Engineer: What is the target, and where is its binding site?

Analyst: It is a HEAT repeat protein from the PVC group, possibly a single domain. The site is mostly helical, with a short stretch of loop.

Engineer: The target sequence is: MSQSHRKYEEIGEWSHEVVERALRDDDTEVLLRAVIGVSMHHDDWRYAQGLCVRLSTHHHFNVRGNAVLGFGHIARVHQQLDRATVQPIIEAALRDTNDYIRGHGHDAADDTAHFLGWSYDEKPVA

The starting binder, a nanobody numbered sequentially along its chain, is: DVQLVESGGGLVQPGGSLRLSCAASESSFIRSDMAWYRQGPGEQRELVAVILLGGVTAYADSVKGRFTISRDNAKNMVYLLMSNLRPEDTAVYYCNRFTRRPWGQGTQVTVSS

In silico complex, binder last:
Amino acid sequence: MSQSHRKYEEIGEWSHEVVERALRDDDTEVLLRAVIGVSMHHDDWRYAQGLCVRLSTHHHFNVRGNAVLGFGHIARVHQQLDRATVQPIIEAALRDTNDYIRGHGHDAADDTAHFLGWSYDEKPVA
Amino acid sequence: DVQLVESGGGLVQPGGSLRLSCAASESSFIRSDMAWYRQGPGEQRELVAVILLGGVTAYADSVKGRFTISRDNAKNMVYLLMSNLRPEDTAVYYCNRFTRRPWGQGTQVTVSS
């Protein structure tokens, strides 16, 4: 690069090749940006869901939390998710001992309830 | 509940700069991913910038190279430094965790000559 400045990280487009490389390399910073961008903007909801499912068990808490929140983004943008696959993941997040994961789970549960009509058994904790 | 107070907006000429501040009432709130959103006249609210708890940042294309999000966890503060402002940046700016609930009143930024 002839310039010294770095390209700003974009919230938008993510190529499958970049994402797959980040997955192979376990590149946490790229995966964090990718899960957000893909869940918010990717045209193929099945691809976006698959990425979020895969990253929902990632060792890094930011990646896991944003994968769970990503289901909410997909529900809002596409009004489509595979309930049998996704709802158990959100329910597990709602019971997670980590406050970060529970918060993202709550937001995903709210979005899937609002946009897809899903119901959750867990009562709100005051 | 947690409250967020946005401040730092105002009237500025094109090409000017402003720094927006977001103060959280509780440290548990600021220990999450934080974002700035904006809503211009007649427009939908859009994500402008996000800063994750680990420090990773991301920006909308419309503000790339002009805006910088930062945080001071010791002070429970999130900032948005806006440079080279344009009339299309006119909006109410909102700080929130990187989710959709709840929204504060926001801070108005007007870019006009």

Analyst: Every structure and binding effect here is computed, and none is measured.

Engineer: Should I expect D to G at position 33, L to Y at 52 and A to L at 58 to leave binding intact, or change it?

Analyst: Change it, for the worse, in the prediction. In the starting binder, CDR1's D33 hydrogen-bonds to target N66 and Y100, while in CDR2, L52 rests on target L32 and I36, and A58 grazes target I11. Glycine cannot make those side-chain bonds, but the variant has no reliable pose, so no single mutation can be blamed.

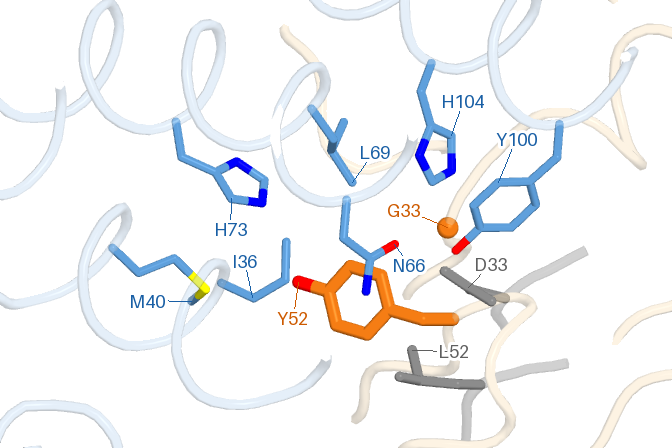
L to Y at 52 and D to G at 33 near target I36, N66 and Y100, with old side chains gray, new ones orange and target residues blue. The close-ups each come from a single predicted structure, whose polar contacts are dashed; only those that persist from model to model count as bonds in the text.

Engineer: Say what G to D at 55, V to F at 56 and T to S at 99 do to the interaction.

Analyst: They are predicted to loosen it greatly. G55 has no stable contact, V56 lies against target E29, L32 and R33, and CDR3's T99 hydrogen-bonds to target D107. The variant's placement is uncertain, leaving the cause open.

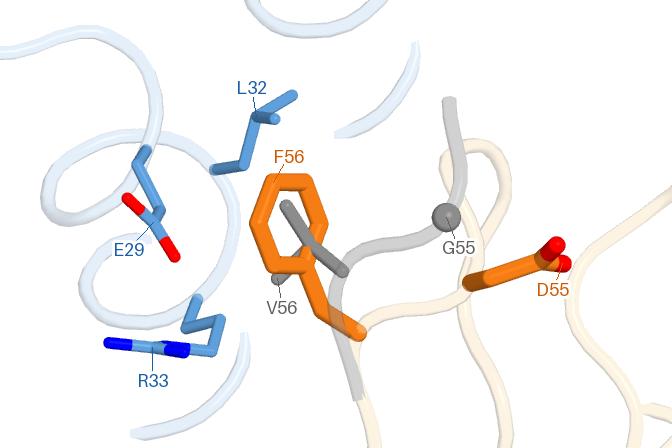
V to F at 56 and G to D at 55, with target E29, L32 and R33.

Engineer: Classify G to N at 54 with T to P at 99: enhancing, neutral or detrimental?

Analyst: Strongly detrimental to predicted affinity, with no dependable pose. G54 only brushes target N62. Proline removes the hydroxyl that T99 offers target D107 and constrains the backbone, either of which might contribute.

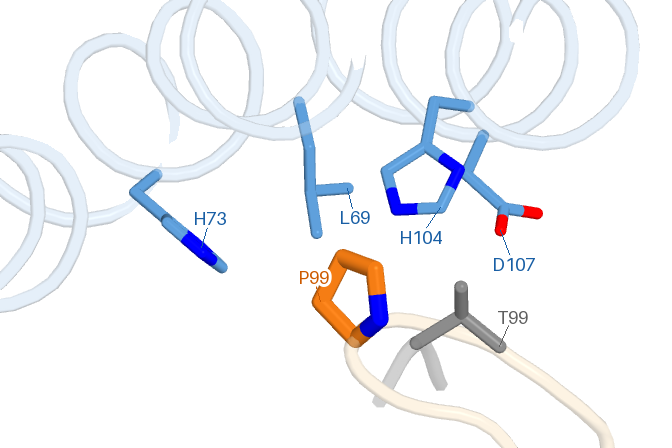
T to P at 99, laid onto the earlier design's pose, with target L69, H73, H104 and D107.

Engineer: Following V to I at 56 and T to V at 99, how does the binder compare with the best design so far?

Analyst: It is predicted to bind worse. Isoleucine adds bulk beside target L32, and valine keeps threonine's shape without its hydroxyl for target D107. With no settled pose, their effects cannot be separated.

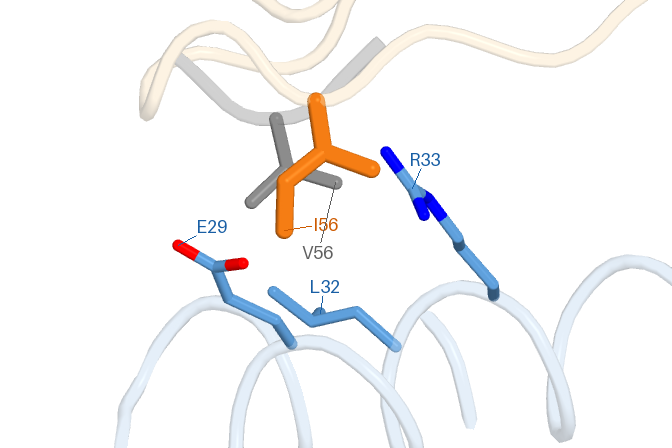
V to I at 56, with target E29, L32 and R33.

Engineer: Should I expect V to M at 56 alone to change binding?

Analyst: Yes, much for the worse, as modelled. Valine's fit against target E29, L32 and R33 gives way to an unresolved pose. The longer side chain may not suit these surroundings.

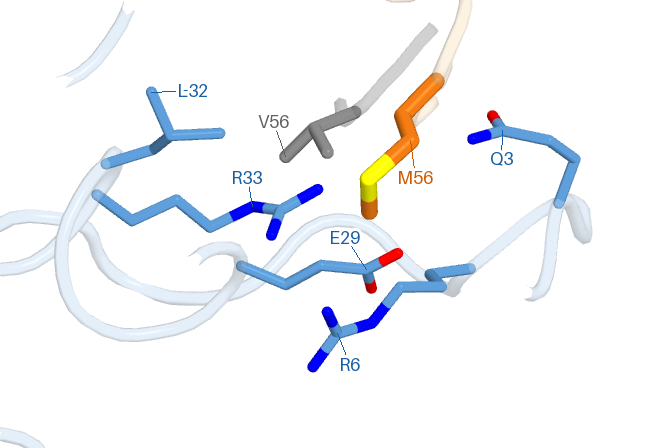
V to M at 56, with target E29, L32 and R33.

Engineer: What do L to F at 52 and A to I at 58 do to the interaction?

Analyst: They tighten it in the prediction, and both are carried forward. F52 keeps leucine's contacts with target L32 and I36, while I58 reaches target R33. The pose shifts, bringing binder R31 against target D99. Larger nonpolar side chains plausibly fill this surface better, though neither is tried alone.

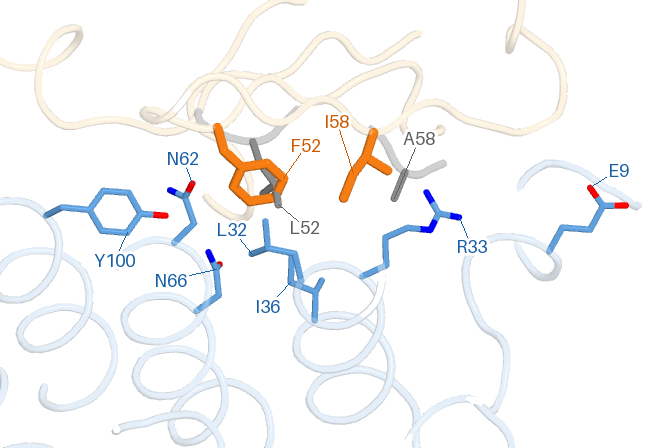
L to F at 52 and A to I at 58, with target L32, R33 and I36.

Engineer: How would you classify D to N at 33 with F to H at 98?

Analyst: As strongly detrimental to computed affinity. Asparagine removes the charge from a residue bonded to target Y100, and histidine puts a polar ring where F98 meets target I36. Either could matter, but no trustworthy pose emerges.

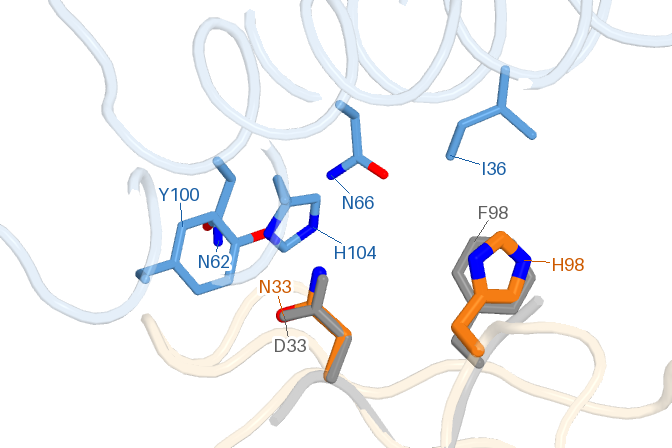
F to H at 98 and D to N at 33, laid onto the earlier design's pose, with target I36, N66 and Y100.

Engineer: Following D to S at 33, how does the binder compare?

Analyst: Its predicted binding is worse. Serine hydrogen-bonds to target H104 but gives up aspartate's bond and packing with target Y100. The pose moves, and binder F52 leaves target L32. Aspartate seems to help position the binder.

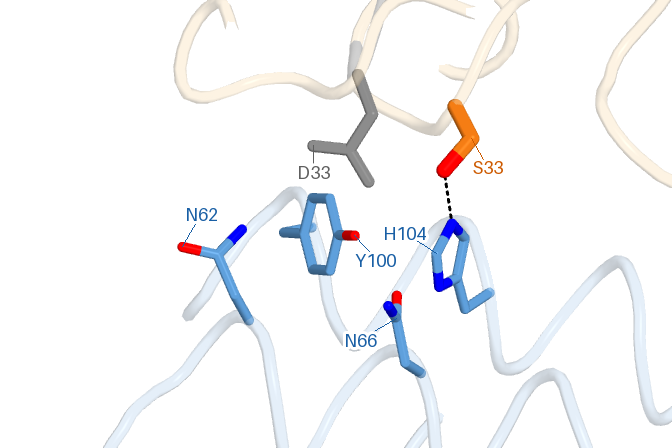
D to S at 33, with target N66, Y100 and H104.

Engineer: Will L to V at 53 leave binding intact, or change it?

Analyst: Change it, for the better, in the model, so valine stays. This CDR2 residue still touches target F61 and Y100, and its backbone now hydrogen-bonds to target N62. The shorter side chain may let the loop settle closer. As the pose shifts, target R33 gains a bond from binder Y59's backbone and a salt bridge with framework D61, although binder R97 loses its bridge to target D107.

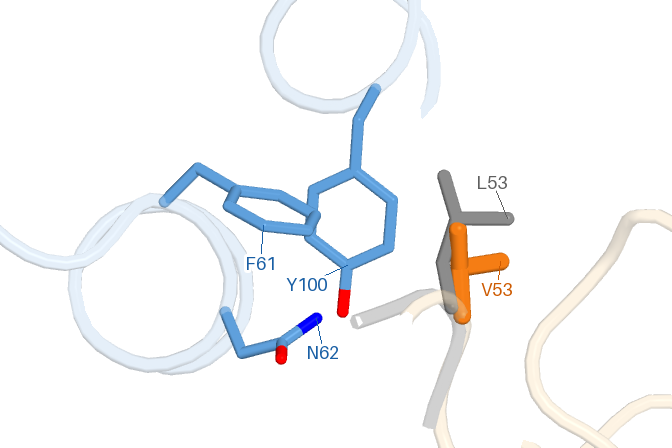
L to V at 53, with target F61, N62 and Y100.

Engineer: Say what F to Y at 52 and T to S at 99 do.

Analyst: They loosen the modelled interaction. Y52 hydrogen-bonds to target N66 but loses target I36. S99 bonds to target H73, giving up threonine's contacts with target L69 and D107. The new bonds apparently fail to repay those losses.

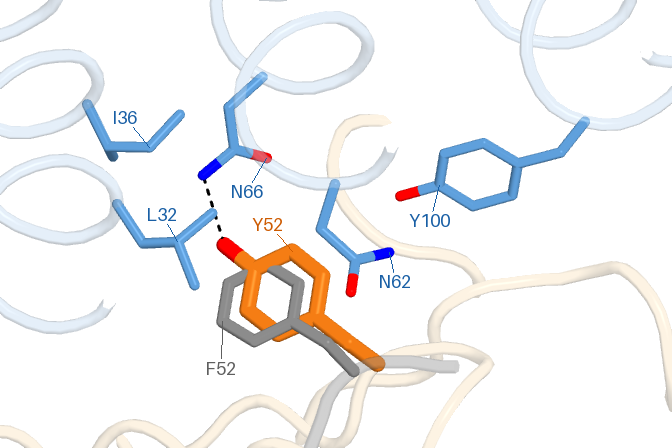
F to Y at 52, with target L32, I36, N62 and N66.

Engineer: Is D to S at 33 with Y to W at 59 enhancing, neutral or detrimental?

Analyst: Severely detrimental, by prediction, and the pose is indeterminate. D33 bonds to target Y100 and H104 beforehand, and CDR2's Y59 to target R33 through its backbone. Serine already does harm alone, while tryptophan's share is unknown.

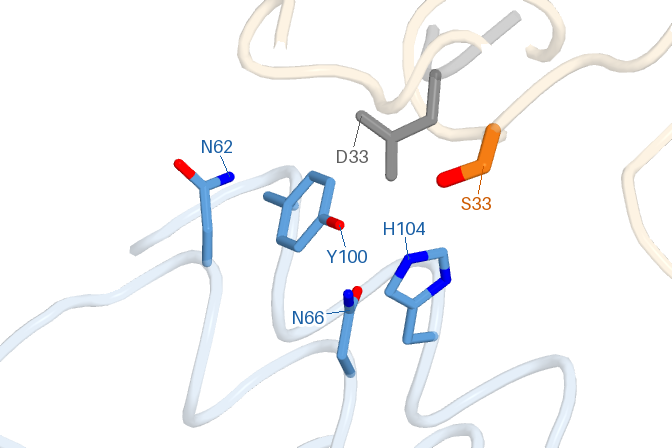
D to S at 33, with target N66, Y100 and H104.

Engineer: After V to M at 53 and Y to E at 59, how does binding compare?

Analyst: It is expected to be far worse. M53 keeps valine's contacts with target F61, N62 and Y100, but E59 loses the backbone bond to target R33. That alone does not clearly explain so large a drop.

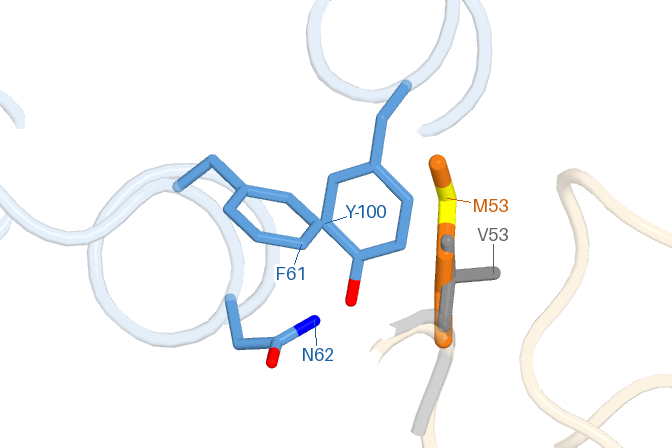
V to M at 53, with target F61, N62 and Y100.

Engineer: Should I expect binding to survive D to A at 33 unchanged?

Analyst: No, it is predicted to become much worse, with no credible pose. A methyl group cannot replace aspartate's hydrogen bonds to target Y100 and H104, which suggests that they anchor the interface.

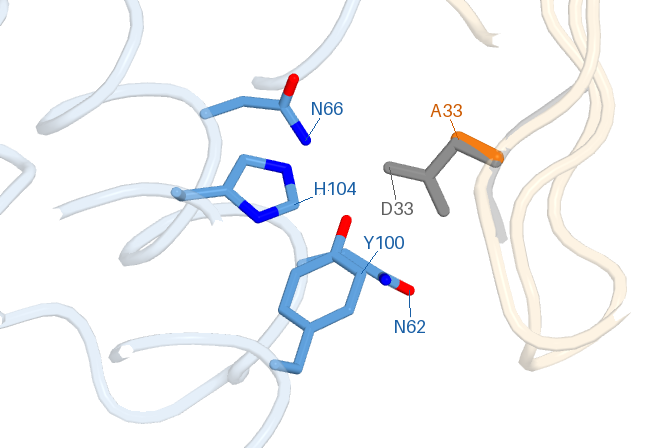
D to A at 33, laid onto the earlier design's pose, with target N66, Y100 and H104.

Engineer: What do R to H at 100 and R to L at 101 do to the interaction?

Analyst: Nothing notable; the predicted interaction holds, and neither is kept. In CDR3, H100 trades arginine's salt bridge with target D107 for hydrogen bonds to target R76 and D111, perhaps an even exchange. Position 101 has no lasting contact before or after.

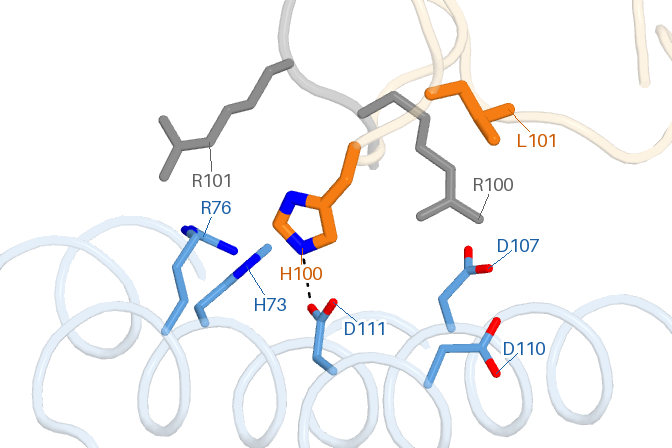
R to H at 100 and R to L at 101, with target R76, D107 and D111.

Engineer: Classify D to E at 33 with I to V at 58.

Analyst: Strongly detrimental to modelled affinity. E33 retains the bonds to target Y100 and H104, while V58 keeps target R33 but loses target I11. Glutamate's extra length or the lost packing could be responsible, but the contacts hardly account for the size.

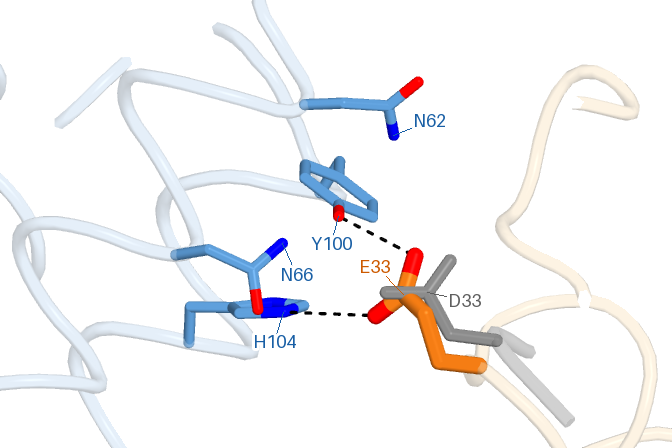
D to E at 33, with target N66, Y100 and H104.

Engineer: Following I to R at 30 and F to I at 98, how does the binder compare?

Analyst: It is predicted to bind better, and both mutations stay. Position 30 in CDR1 makes no regular contact either way. F98 presses on target I36 and M40, whereas I98 only skims them and their neighbours. Binder R31 gains a salt bridge to target D99, and binder D33 and F52 reach target N66, so the benefit may be indirect.

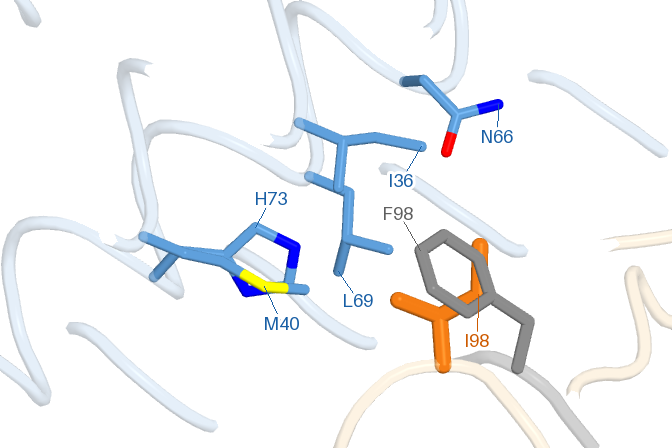
F to I at 98, with target I36, M40, N66, L69 and H73.

Engineer: Should I expect I to L at 58, R to D at 97 and R to Y at 100 to change binding?

Analyst: Yes, greatly for the worse, as computed. L58 loses target E29. In CDR3, D97 forfeits the salt bridge to target D107, and the new tyrosine drops the one to target D111, resting on target R76 instead. Binder Y59 and D61 also release target R33. Losing positive charge beside an acidic patch is a plausible contributor.

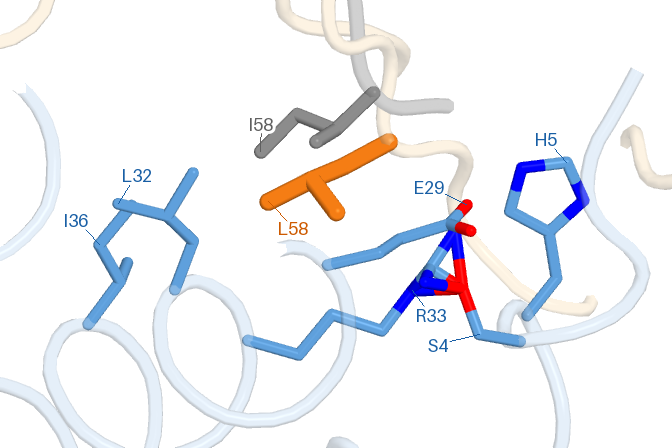
I to L at 58, with target E29, L32, R33 and I36.

Engineer: Say what V to M at 56, Y to N at 59 and T to H at 99 do.

Analyst: They tighten the predicted interaction, and all are kept. Position 56 moves from target L32 to T28 and E29. N59 gives up the backbone bond to target R33 and just grazes target I11. Threonine merely touches target R76, while H99 also hydrogen-bonds to it and reaches target M40. Methionine at 56 hurts alone in the starting design, so either its surroundings now suit it or the other mutations outweigh it.

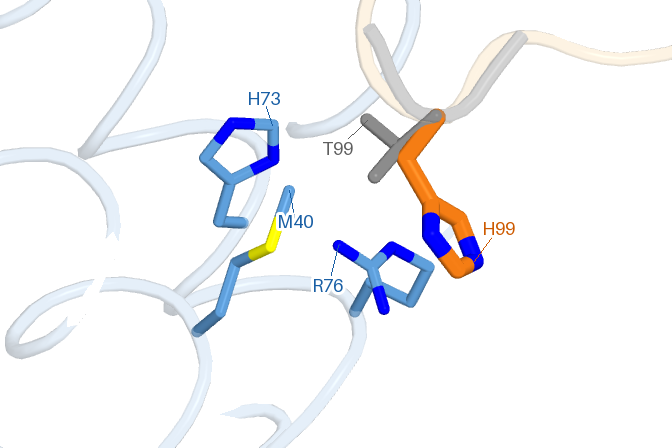
T to H at 99, with target M40, H73 and R76.

Engineer: Which design is best overall?

Analyst: That last variant, which has a confidently modelled interface and is predicted to bind far better than the start. Its sequence is: DVQLVESGGGLVQPGGSLRLSCAASESSFRRSDMAWYRQGPGEQRELVAVIFVGGMTINADSVKGRFTISRDNAKNMVYLLMSNLRPEDTAVYYCNRIHRRPWGQGTQVTVSS

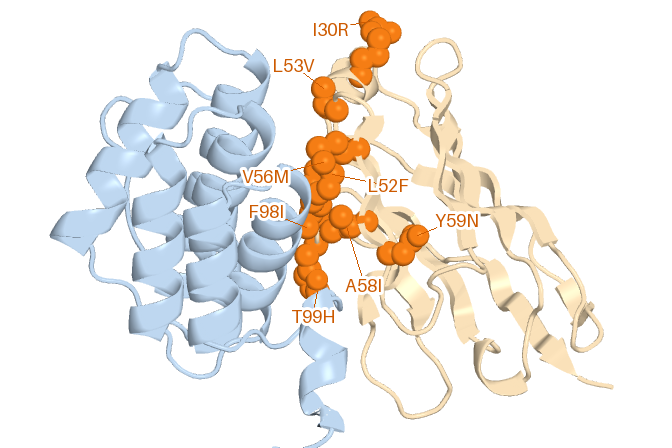
The final complex, with the target pale blue, the binder pale orange and side chains that differ from the start as orange spheres.

Engineer: So what does this target want from a binder?

Analyst: The predictions favor aspartate at binder position 33, bonded to target N66, Y100 and H104. Around it, they favor nonpolar CDR2 side chains: F52 on target L32 and I36, a compact V53 against target F61 and Y100, and I58 on target I11 and R33.

Binder arginines complement the acidic residues, with R31 at target D99, R97 at target D107, and R100 and R101 at target D110 and D111, though that last pair can be replaced at little predicted cost. Binder H99 suits target M40 and R76, but like M56 and I98, it is supported only in combination.

The predictions argue most clearly against replacing binder D33, since every variant that does so fares worse. More tentatively, they disfavor tyrosine at 52, leucine or valine at 58, and an acid at 97 facing the target's acidic patch.